The target was a metallophosphoesterase family protein. Its binding site combined a strand available for backbone pairing with neighbouring helices and loops that offered hydrophobic, polar and charged groups.

Target sequence: MKLAIISDIHGNAVALENVLEDISSKGISDIVVLGDLIFRGPEPRKVLNLLRSTTALVLRGNTDEWITRGIKEEEVPASDFKIMNLERQWTKNQLTEEELIYLDSLPLECSLSLSAEISIHCFHGTPEDPFEVILPSDSVDVFRQRIMLKKQASVYAYAHTHHPLLRYIDGKCIINPGGVGYTFDGYTQSSYAIVEEYAGQLGVSIQRVNYDVERVADLYQQLSYPNAELMKKVVREGVHPYEINQKEEWLAHGS

The starting design was a 63-residue minibinder: MSYEYDENRKLYEVLLRFGSRWIDSRVYDLRFIYELIALRQARADQGDEEYRHLEIRVREIER

Modelled complex:
Amino acid sequence: MKLAIISDIHGNAVALENVLEDISSKGISDIVVLGDLIFRGPEPRKVLNLLRSTTALVLRGNTDEWITRGIKEEEVPASDFKIMNLERQWTKNQLTEEELIYLDSLPLECSLSLSAEISIHCFHGTPEDPFEVILPSDSVDVFRQRIMLKKQASVYAYAHTHHPLLRYIDGKCIINPGGVGYTFDGYTQSSYAIVEEYAGQLGVSIQRVNYDVERVADLYQQLSYPNAELMKKVVREGVHPYEINQKEEWLAHGS
Amino acid sequence: MSYEYDENRKLYEVLLRFGSRWIDSRVYDLRFIYELIALRQARADQGDEEYRHLEIRVREIER
Repeated sequence: MKLAIISDIHGNAVALENVLEDISSKGISDIVVLGDLIFRGPEPRKVLNLLRSTTALVLRGNTDEWITRGIKEEEVPASDFKIMNLERQWTKNQLTEEELIYLDSLPLECSLSLSAEISIHCFHGTPEDPFEVILPSDSVDVFRQRIMLKKQASVYAYAHTHHPLLRYIDGKCIINPGGVGYTFDGYTQSSYAIVEEYAGQLGVSIQRVNYDVERVADLYQQLSYPNAELMKKVVREGVHPYEINQKEEWLAHGS
Repeated sequence: MSYEYDENRKLYEVLLRFGSRWIDSRVYDLRFIYELIALRQARADQGDEEYRHLEIRVREIER
């Protein structure tokens, strides 16, 4: 049994096409998407069309919720609220009513079997809150209480930080696949995870996939994306927007 | 009709079981679960035995 776990596509259809091709080339047909499908990307509808043509199980991220309900002032830095609302409105205006209903239908979490003995529990932030940020530097007790407590599983897959992570706590495997659309680890390559089960043995790996970053940067400009200058830097540099705009630790805002 | 967000919409627990495998999820709308089911049934029709014998259970849950 092989499972691909992808997340944080953020409307980057160029990256998503390459990731889906890489998954297919590895003989993997089971996919879980941990959310954040379209916000802050140049091609939101193309991403939705690509995902809905697959058998992927798609979960809700915090920014998918922003598209449907709007952004609350307390959910972003005050200095970013106005521009992020313009970005959200630009994205929402691309969508049909049916596509908005699709986003609003996305589940918060899923669990699935890899074998009779091995199961995986998947969500975007924590099982109950797609907005909660769990950092690699957070304590073991935070992982126990916020990621592992709600349901017993062999593997826990979460997202949101755009930072690939693979660690073991209490005999359980915790995975963050990183971001397809952009990562915050200084690499421009897409990130995703593979979970394999063979004869009761668990194998887990992080994959990196090249894509045409300059084509994506050009799309932001060509489509007159409201925050194009910022997002071009994000995809070209693989760094958090806060590192670019405010020269602050992105971990300090995410923590 | 225009789409409108409803923060008080119902939540459903969905269990899918097919072959020796299962998926458990919680969703706000069942329409797109049925879309996913149809795509997975097509794999069974193409000979993937793990996706045969689909069973579906749905229950409404609080919150």

All structures were computed, and every effect on binding was judged from a model's assessment of the interface, not measured. Each step altered the parent sequence, meaning the best design up to that point.

## Step 1: p.Asp24Met

Asp24, in the binder's second strand, paired its backbone with target Ser111 and formed a salt bridge with target Lys151. With methionine there, the design scored about level with the parent sequence, which was retained. The salt bridge disappeared but the backbone hydrogen bond survived, suggesting that this charge pair was dispensable.

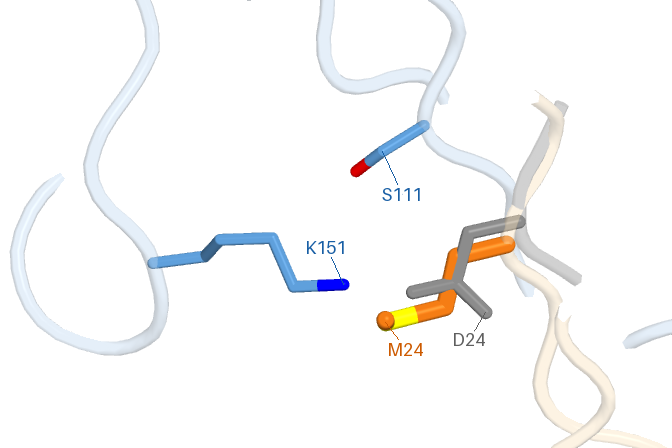
The change p.Asp24Met beside target Ser111 and Lys151, with the old side chain in gray, the new one in orange and target residues in blue. In every panel, a dashed line is a polar contact in that particular model; the description keeps to bonds found in a majority of the models.

## Step 2: p.Ser25Ala

The next binder residue, Ser25, hydrogen-bonded to the backbone of target Glu109 and rested against target Cys110. Alanine was predicted to improve binding and was carried forward. It kept the Cys110 contact without the hydrogen bond. A hydroxyl must shed water to enter an interface, and this one may not have repaid that cost.

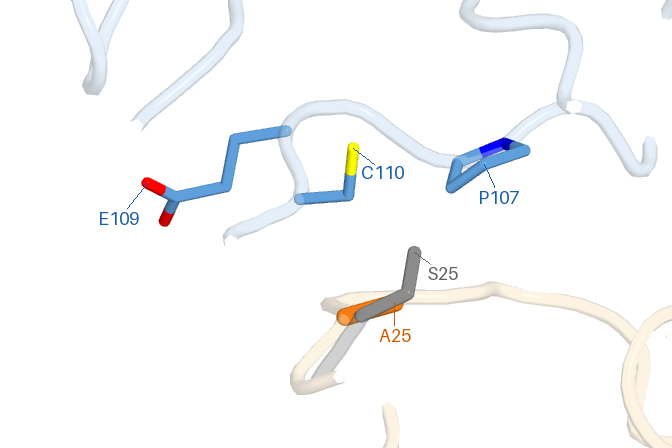
The change p.Ser25Ala near target Pro107, Glu109 and Cys110.

## Step 3: p.Tyr3Phe and p.Gln46Ala

Binder loop residue Tyr3 lay against target Thr68, Glu97, Leu100, Ile101 and Asp104, hydrogen-bonding to the last. Gln46, in the binder's first helix, had no lasting target contact. Together the changes left predicted binding essentially unchanged, and neither was kept. Phe3 preserved most of the packing, lost the Asp104 hydrogen bond and made one from its backbone to Glu97. The two changes could have been individually neutral or could have cancelled out.

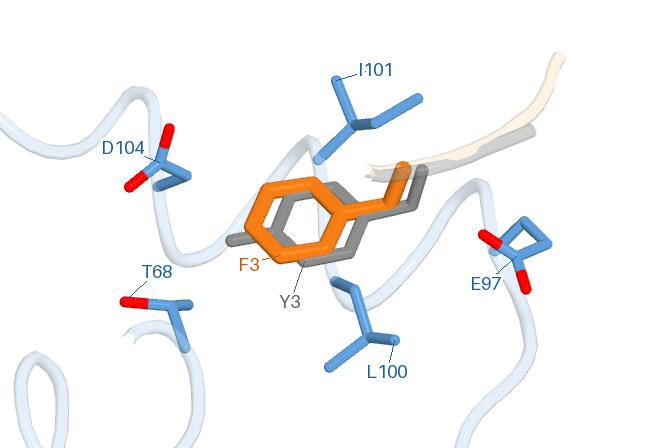
The change p.Tyr3Phe among target Thr68, Glu97, Leu100, Ile101 and Asp104.

## Step 4: p.Phe32Tyr and p.Leu39Lys

On the binder's first helix, Phe32 touched target Leu57 and Pro107, while Leu39 touched target Thr55. The double change outperformed the parent sequence in silico by a wide margin and replaced it.

Tyr32 hydrogen-bonded to the backbones of target Ala56 and Val58 and nestled among Val58, Tyr102, Ser105, Leu106 and Pro107, with its own backbone bonding to Ser105. Lys39 bonded to the backbones of target Arg52 and Thr54, and binder Glu35 gained a salt bridge with Arg52. Satisfying these target backbone groups probably anchored the helix, although this step could not apportion credit between the changes.

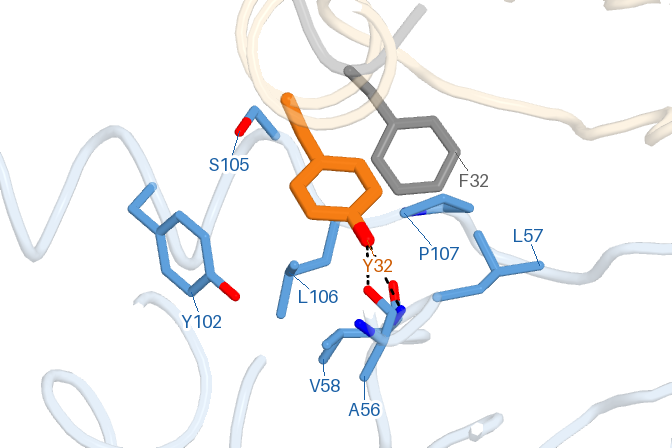
The change p.Phe32Tyr with target Ala56, Val58, Tyr102 and neighbouring residues.

## Step 5: p.Ala25Glu

Binder Ala25 now sat against target Pro107. Glutamate made a far poorer predicted binder, so alanine stayed. Glu25 touched target Pro107 and Cys110, but binder Tyr32 lost its bond to target Ala56 and its packing against Val58. A larger, charged side chain may have been costly to bury here and unsettled the helix.

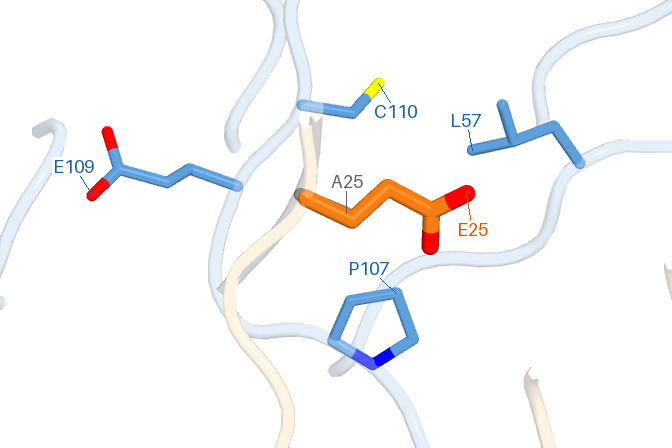
The change p.Ala25Glu near target Leu57, Pro107, Glu109 and Cys110.

## Step 6: p.Arg9Tyr

Arg9, in a binder loop, formed a salt bridge with target Asp104 while lying near the similarly charged target Arg60. The tyrosine variant scored below the parent sequence and was dropped. Tyr9 found no stable partner on the target, suggesting that the attraction to Asp104 had outweighed any repulsion from Arg60.

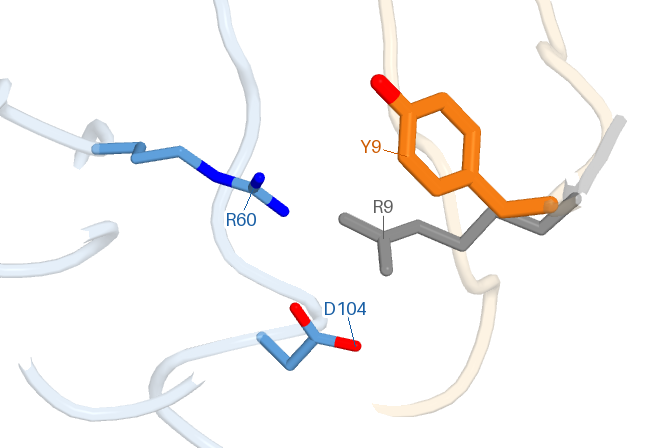
The change p.Arg9Tyr beside target Arg60 and Asp104.

## Step 7: p.Tyr3Phe

Binder Tyr3 still occupied the target patch around Leu100 and Ile101, but its side chain now hydrogen-bonded to the backbone of target Thr68. Phenylalanine, introduced alone this time, gave a better predicted binder and joined the parent sequence.

The ring remained against target Thr68, Leu100, Ile101 and Asp104, and binder Tyr5 regained a contact with Thr68 lost in step 4. Removing the hydroxyl may have let the loop settle more favorably. The contrast with step 3 could have reflected either the altered parent sequence or the absence of p.Gln46Ala.

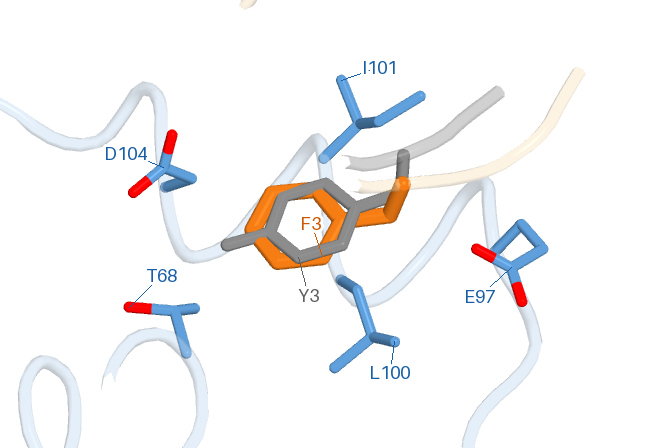
The change p.Tyr3Phe with target Thr68, Glu97, Leu100, Ile101 and Asp104.

## Step 8: p.Tyr32Gln

Binder Tyr32 bridged the target backbone at Ala56 and Val58 and the target stretch from Tyr102 to Pro107. Glutamine was predicted to impair binding severely and was rejected. Gln32 touched only Tyr102 and Ser105, hydrogen-bonding to the latter. Polarity alone apparently could not substitute for the reach and broad surface of tyrosine.

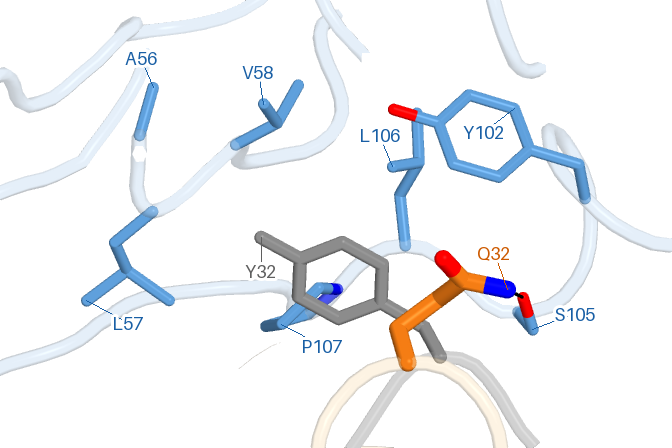
The change p.Tyr32Gln amid target residues including Ala56, Val58, Tyr102 and Ser105.

## Step 9: p.Trp22Tyr and p.Tyr32Met

Binder strand residue Trp22 covered target Ser111, Leu112, Ser113 and Ser119 and paired its backbone with Ser113. Binder Tyr32 held its bonds to target Ala56 and Val58. Changing both produced a design that greatly underperformed in silico, and the parent sequence stood.

Tyr22 preserved the strand pairing but no longer reached Ser119. Met32 contacted target Tyr102, Ser105 and Leu106 without any hydrogen bonds. Step 8 made position 32 a plausible cause, though position 22 may have contributed.

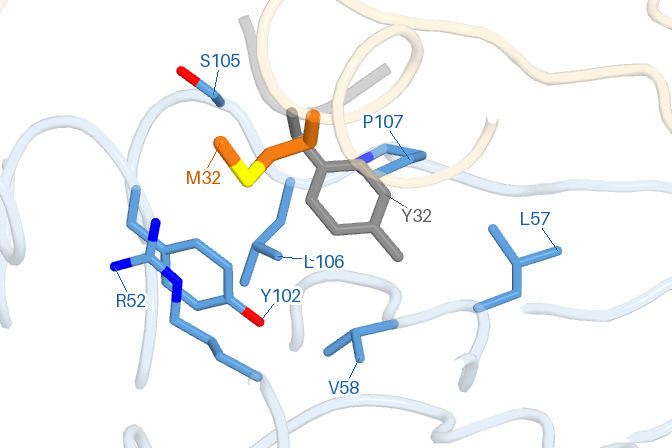
The change p.Tyr32Met amid target residues including Val58, Tyr102, Ser105 and Leu106.

## Step 10: p.Met1Phe and p.Leu36Tyr

The binder's terminal Met1 only grazed target Glu97 and Ile101, and its helical Leu36 lightly brushed target Thr55, Ala56 and Leu57. The aromatic pair scored below the parent sequence and was discarded. Phe1 settled against Ile101 and Tyr36 against Ala56 and Leu57, while binder Arg40 lost a hydrogen bond to the Thr55 backbone. This mix of gains and loss did not clearly explain the decline.

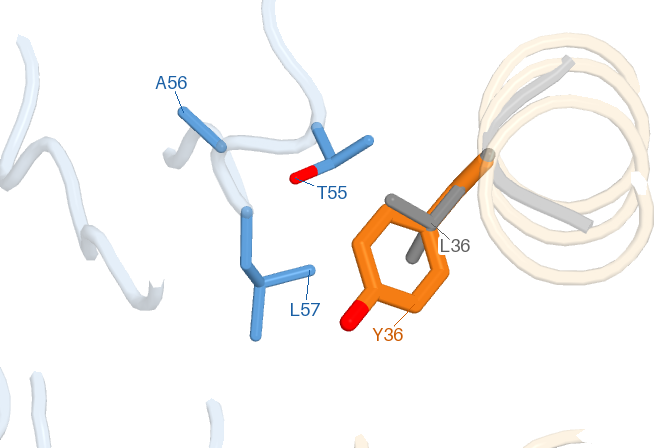
The change p.Leu36Tyr beside target Thr55, Ala56 and Leu57.

## Step 11: p.Tyr5Met and p.Glu35Lys

Binder loop residue Tyr5 leaned on target Thr68 and Arg69. On the binder helix, Glu35 formed a salt bridge with target Arg52, touched Tyr102 and lay near Glu98. The variant was a much poorer predicted binder and was not adopted.

Met5 retained only Arg69. Lys35 paired with Glu98, but lost Tyr102 and placed a positive charge near Arg52. The reversed charge, the reduced packing or both may have been responsible.

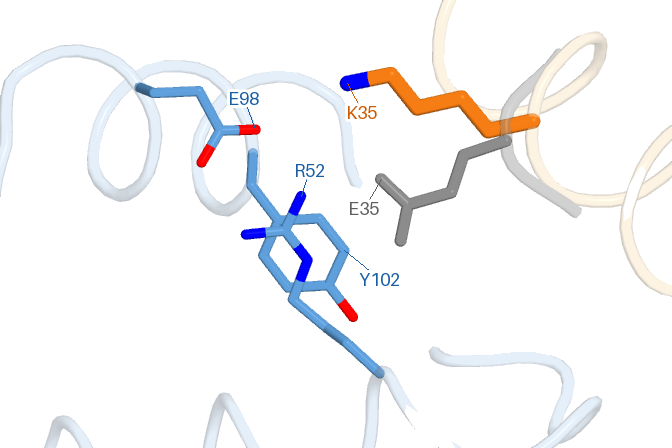
The change p.Glu35Lys near target Arg52, Glu98 and Tyr102.

## Step 12: p.Leu54Ile

Leu54, in the binder's third strand, made no persistent contact with the target. Isoleucine made no appreciable difference in silico, so leucine remained. Ile54 was likewise uninvolved, and a conservative change away from the interface probably had little to affect.

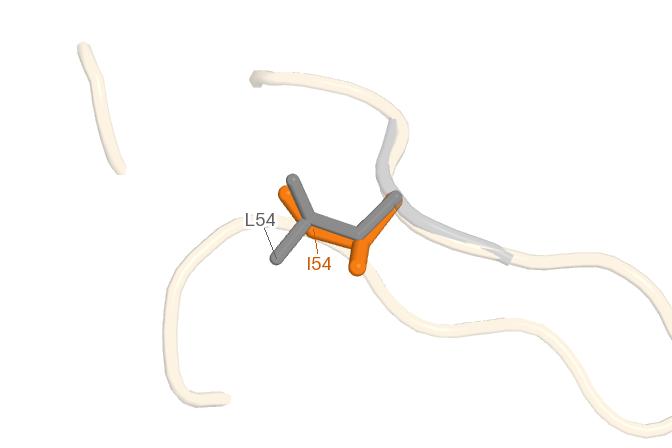
The change p.Leu54Ile, with no target residue near enough to be drawn.

## Step 13: p.Arg9Glu and p.Arg43Val

Binder Arg9 engaged both the charge and the backbone of target Asp104. Arg43, on the binder helix, hydrogen-bonded to target Ser29 and Thr55. Replacing both was predicted to impair binding sharply, and the arginines were kept. Glu9 brought a negative charge close to Asp104, while Val43 scarcely reached Thr55. Repulsion at position 9 would fit step 6, but its share could not be separated from the losses at position 43.

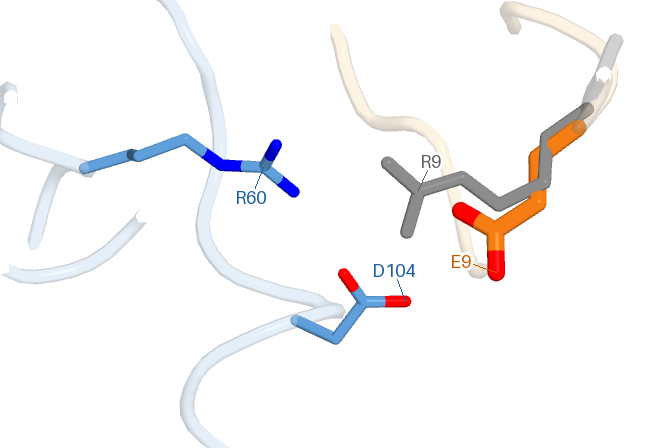
The change p.Arg9Glu beside target Arg60 and Asp104.

## Step 14: p.Asp24Glu and p.Ala25Pro

In the binder strand, Asp24 engaged target Ser111 and Lys151, and Ala25 met target Pro107. This variant scored far below the parent sequence and was set aside. It could not be placed reliably on the target, so its contacts were unknown. Proline lacks an amide hydrogen and restricts backbone geometry, making a disrupted strand a reasonable guess, although neither change was tested alone.

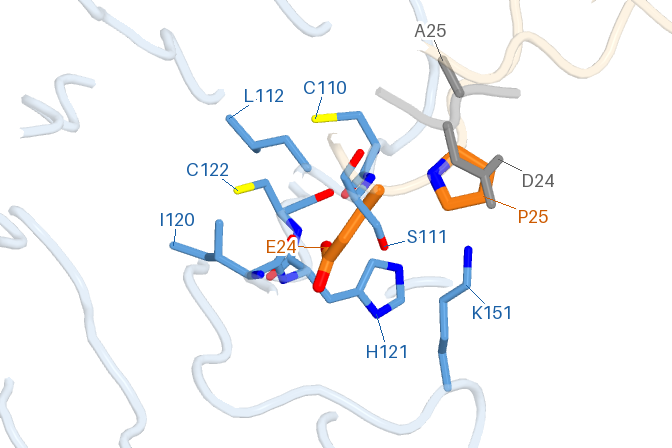
The changes p.Asp24Glu and p.Ala25Pro, overlaid on the earlier design's pose, near target residues including Cys110, Ser111 and Lys151.

## Step 15: p.Ile23Val

Binder strand residue Ile23 rested on target Leu57. Valine performed about as well in silico, and the parent sequence was left as it was. Val23 made only glancing contact with target Leu57, Ser111 and Leu112, suggesting that isoleucine's extra carbon contributed little.

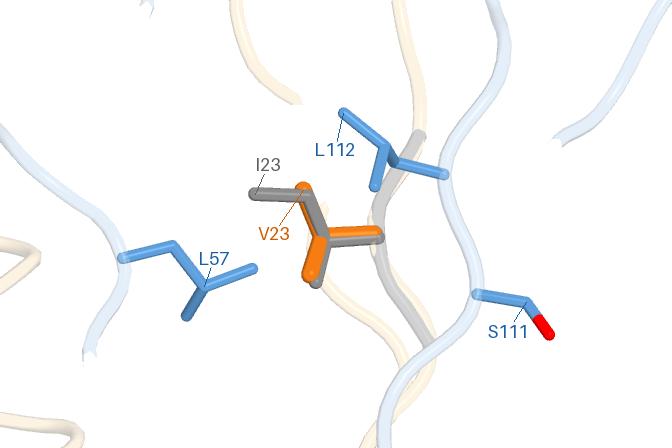
The change p.Ile23Val near target Leu57, Ser111 and Leu112.

## Step 16: p.Tyr32Phe

This change removed the hydroxyl through which binder Tyr32 bonded to the backbones of target Ala56 and Val58, while leaving binder Lys39 in place. The variant underperformed heavily in silico, so tyrosine was retained. Phe32 still lay among target Leu57, Val58, Tyr102, Leu106 and Pro107, but made no hydrogen bonds. Together with the glutamine and methionine variants, this suggested that the site favored a hydroxyl held in position by an aromatic ring.

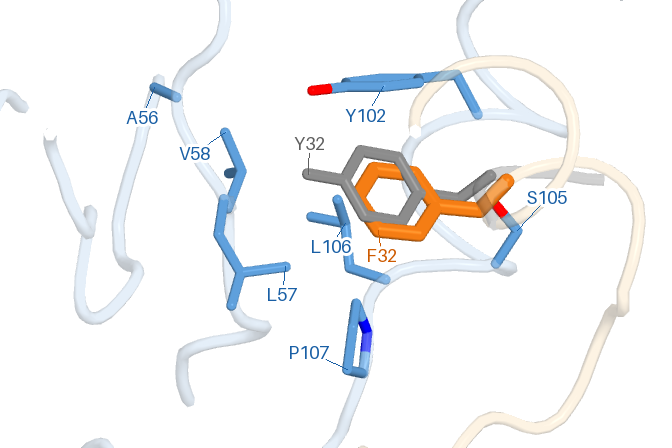
The change p.Tyr32Phe amid target residues including Ala56, Leu57, Val58 and Pro107.

## The resulting design and its interface

The best design was the one from step 7. It carried p.Tyr3Phe, p.Ser25Ala, p.Phe32Tyr and p.Leu39Lys, had a confidently modelled interface, and was a far better predicted binder than the starting design.

Final sequence: MSFEYDENRKLYEVLLRFGSRWIDARVYDLRYIYELIAKRQARADQGDEEYRHLEIRVREIER

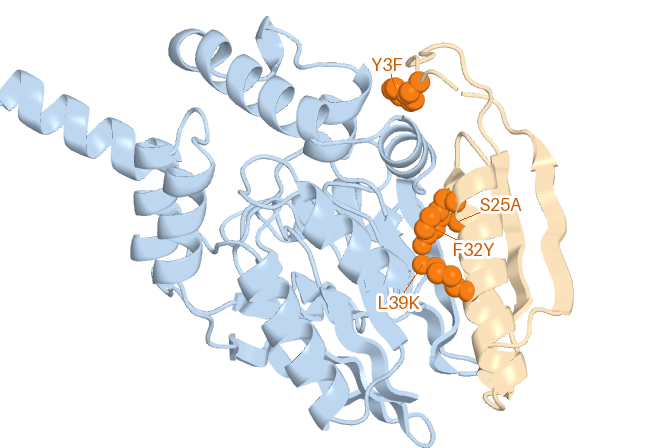
The whole final complex, with the target in pale blue, the binder in pale orange and side chains that differ from the start as orange spheres.

The predictions favored a binder that held this target with a strand, a helix and a loop. Along the strand, binder residues 22, 24 and 26 paired with the target backbone between Leu108 and Ser113. Position 25 did best with small, nonpolar alanine, while valine at 23 and methionine at 24 were tolerated.

On the helix, the clearest preference was for tyrosine at binder position 32, combining aromatic packing with hydrogen bonds to the target backbone. Binder Glu35, Lys39 and Arg43 added polar contacts, though none was tested alone. In the loop, the predictions favored phenylalanine at position 3 against target Leu100 and Ile101, and arginine at position 9 opposite target Asp104.

They disfavored glutamate at binder position 25, loss of the Arg9 salt bridge and every tested replacement of Tyr32. On the weaker evidence of paired changes, they also argued against proline in the pairing strand, charge reversal at position 35, and extra aromatic bulk at positions 1 and 36.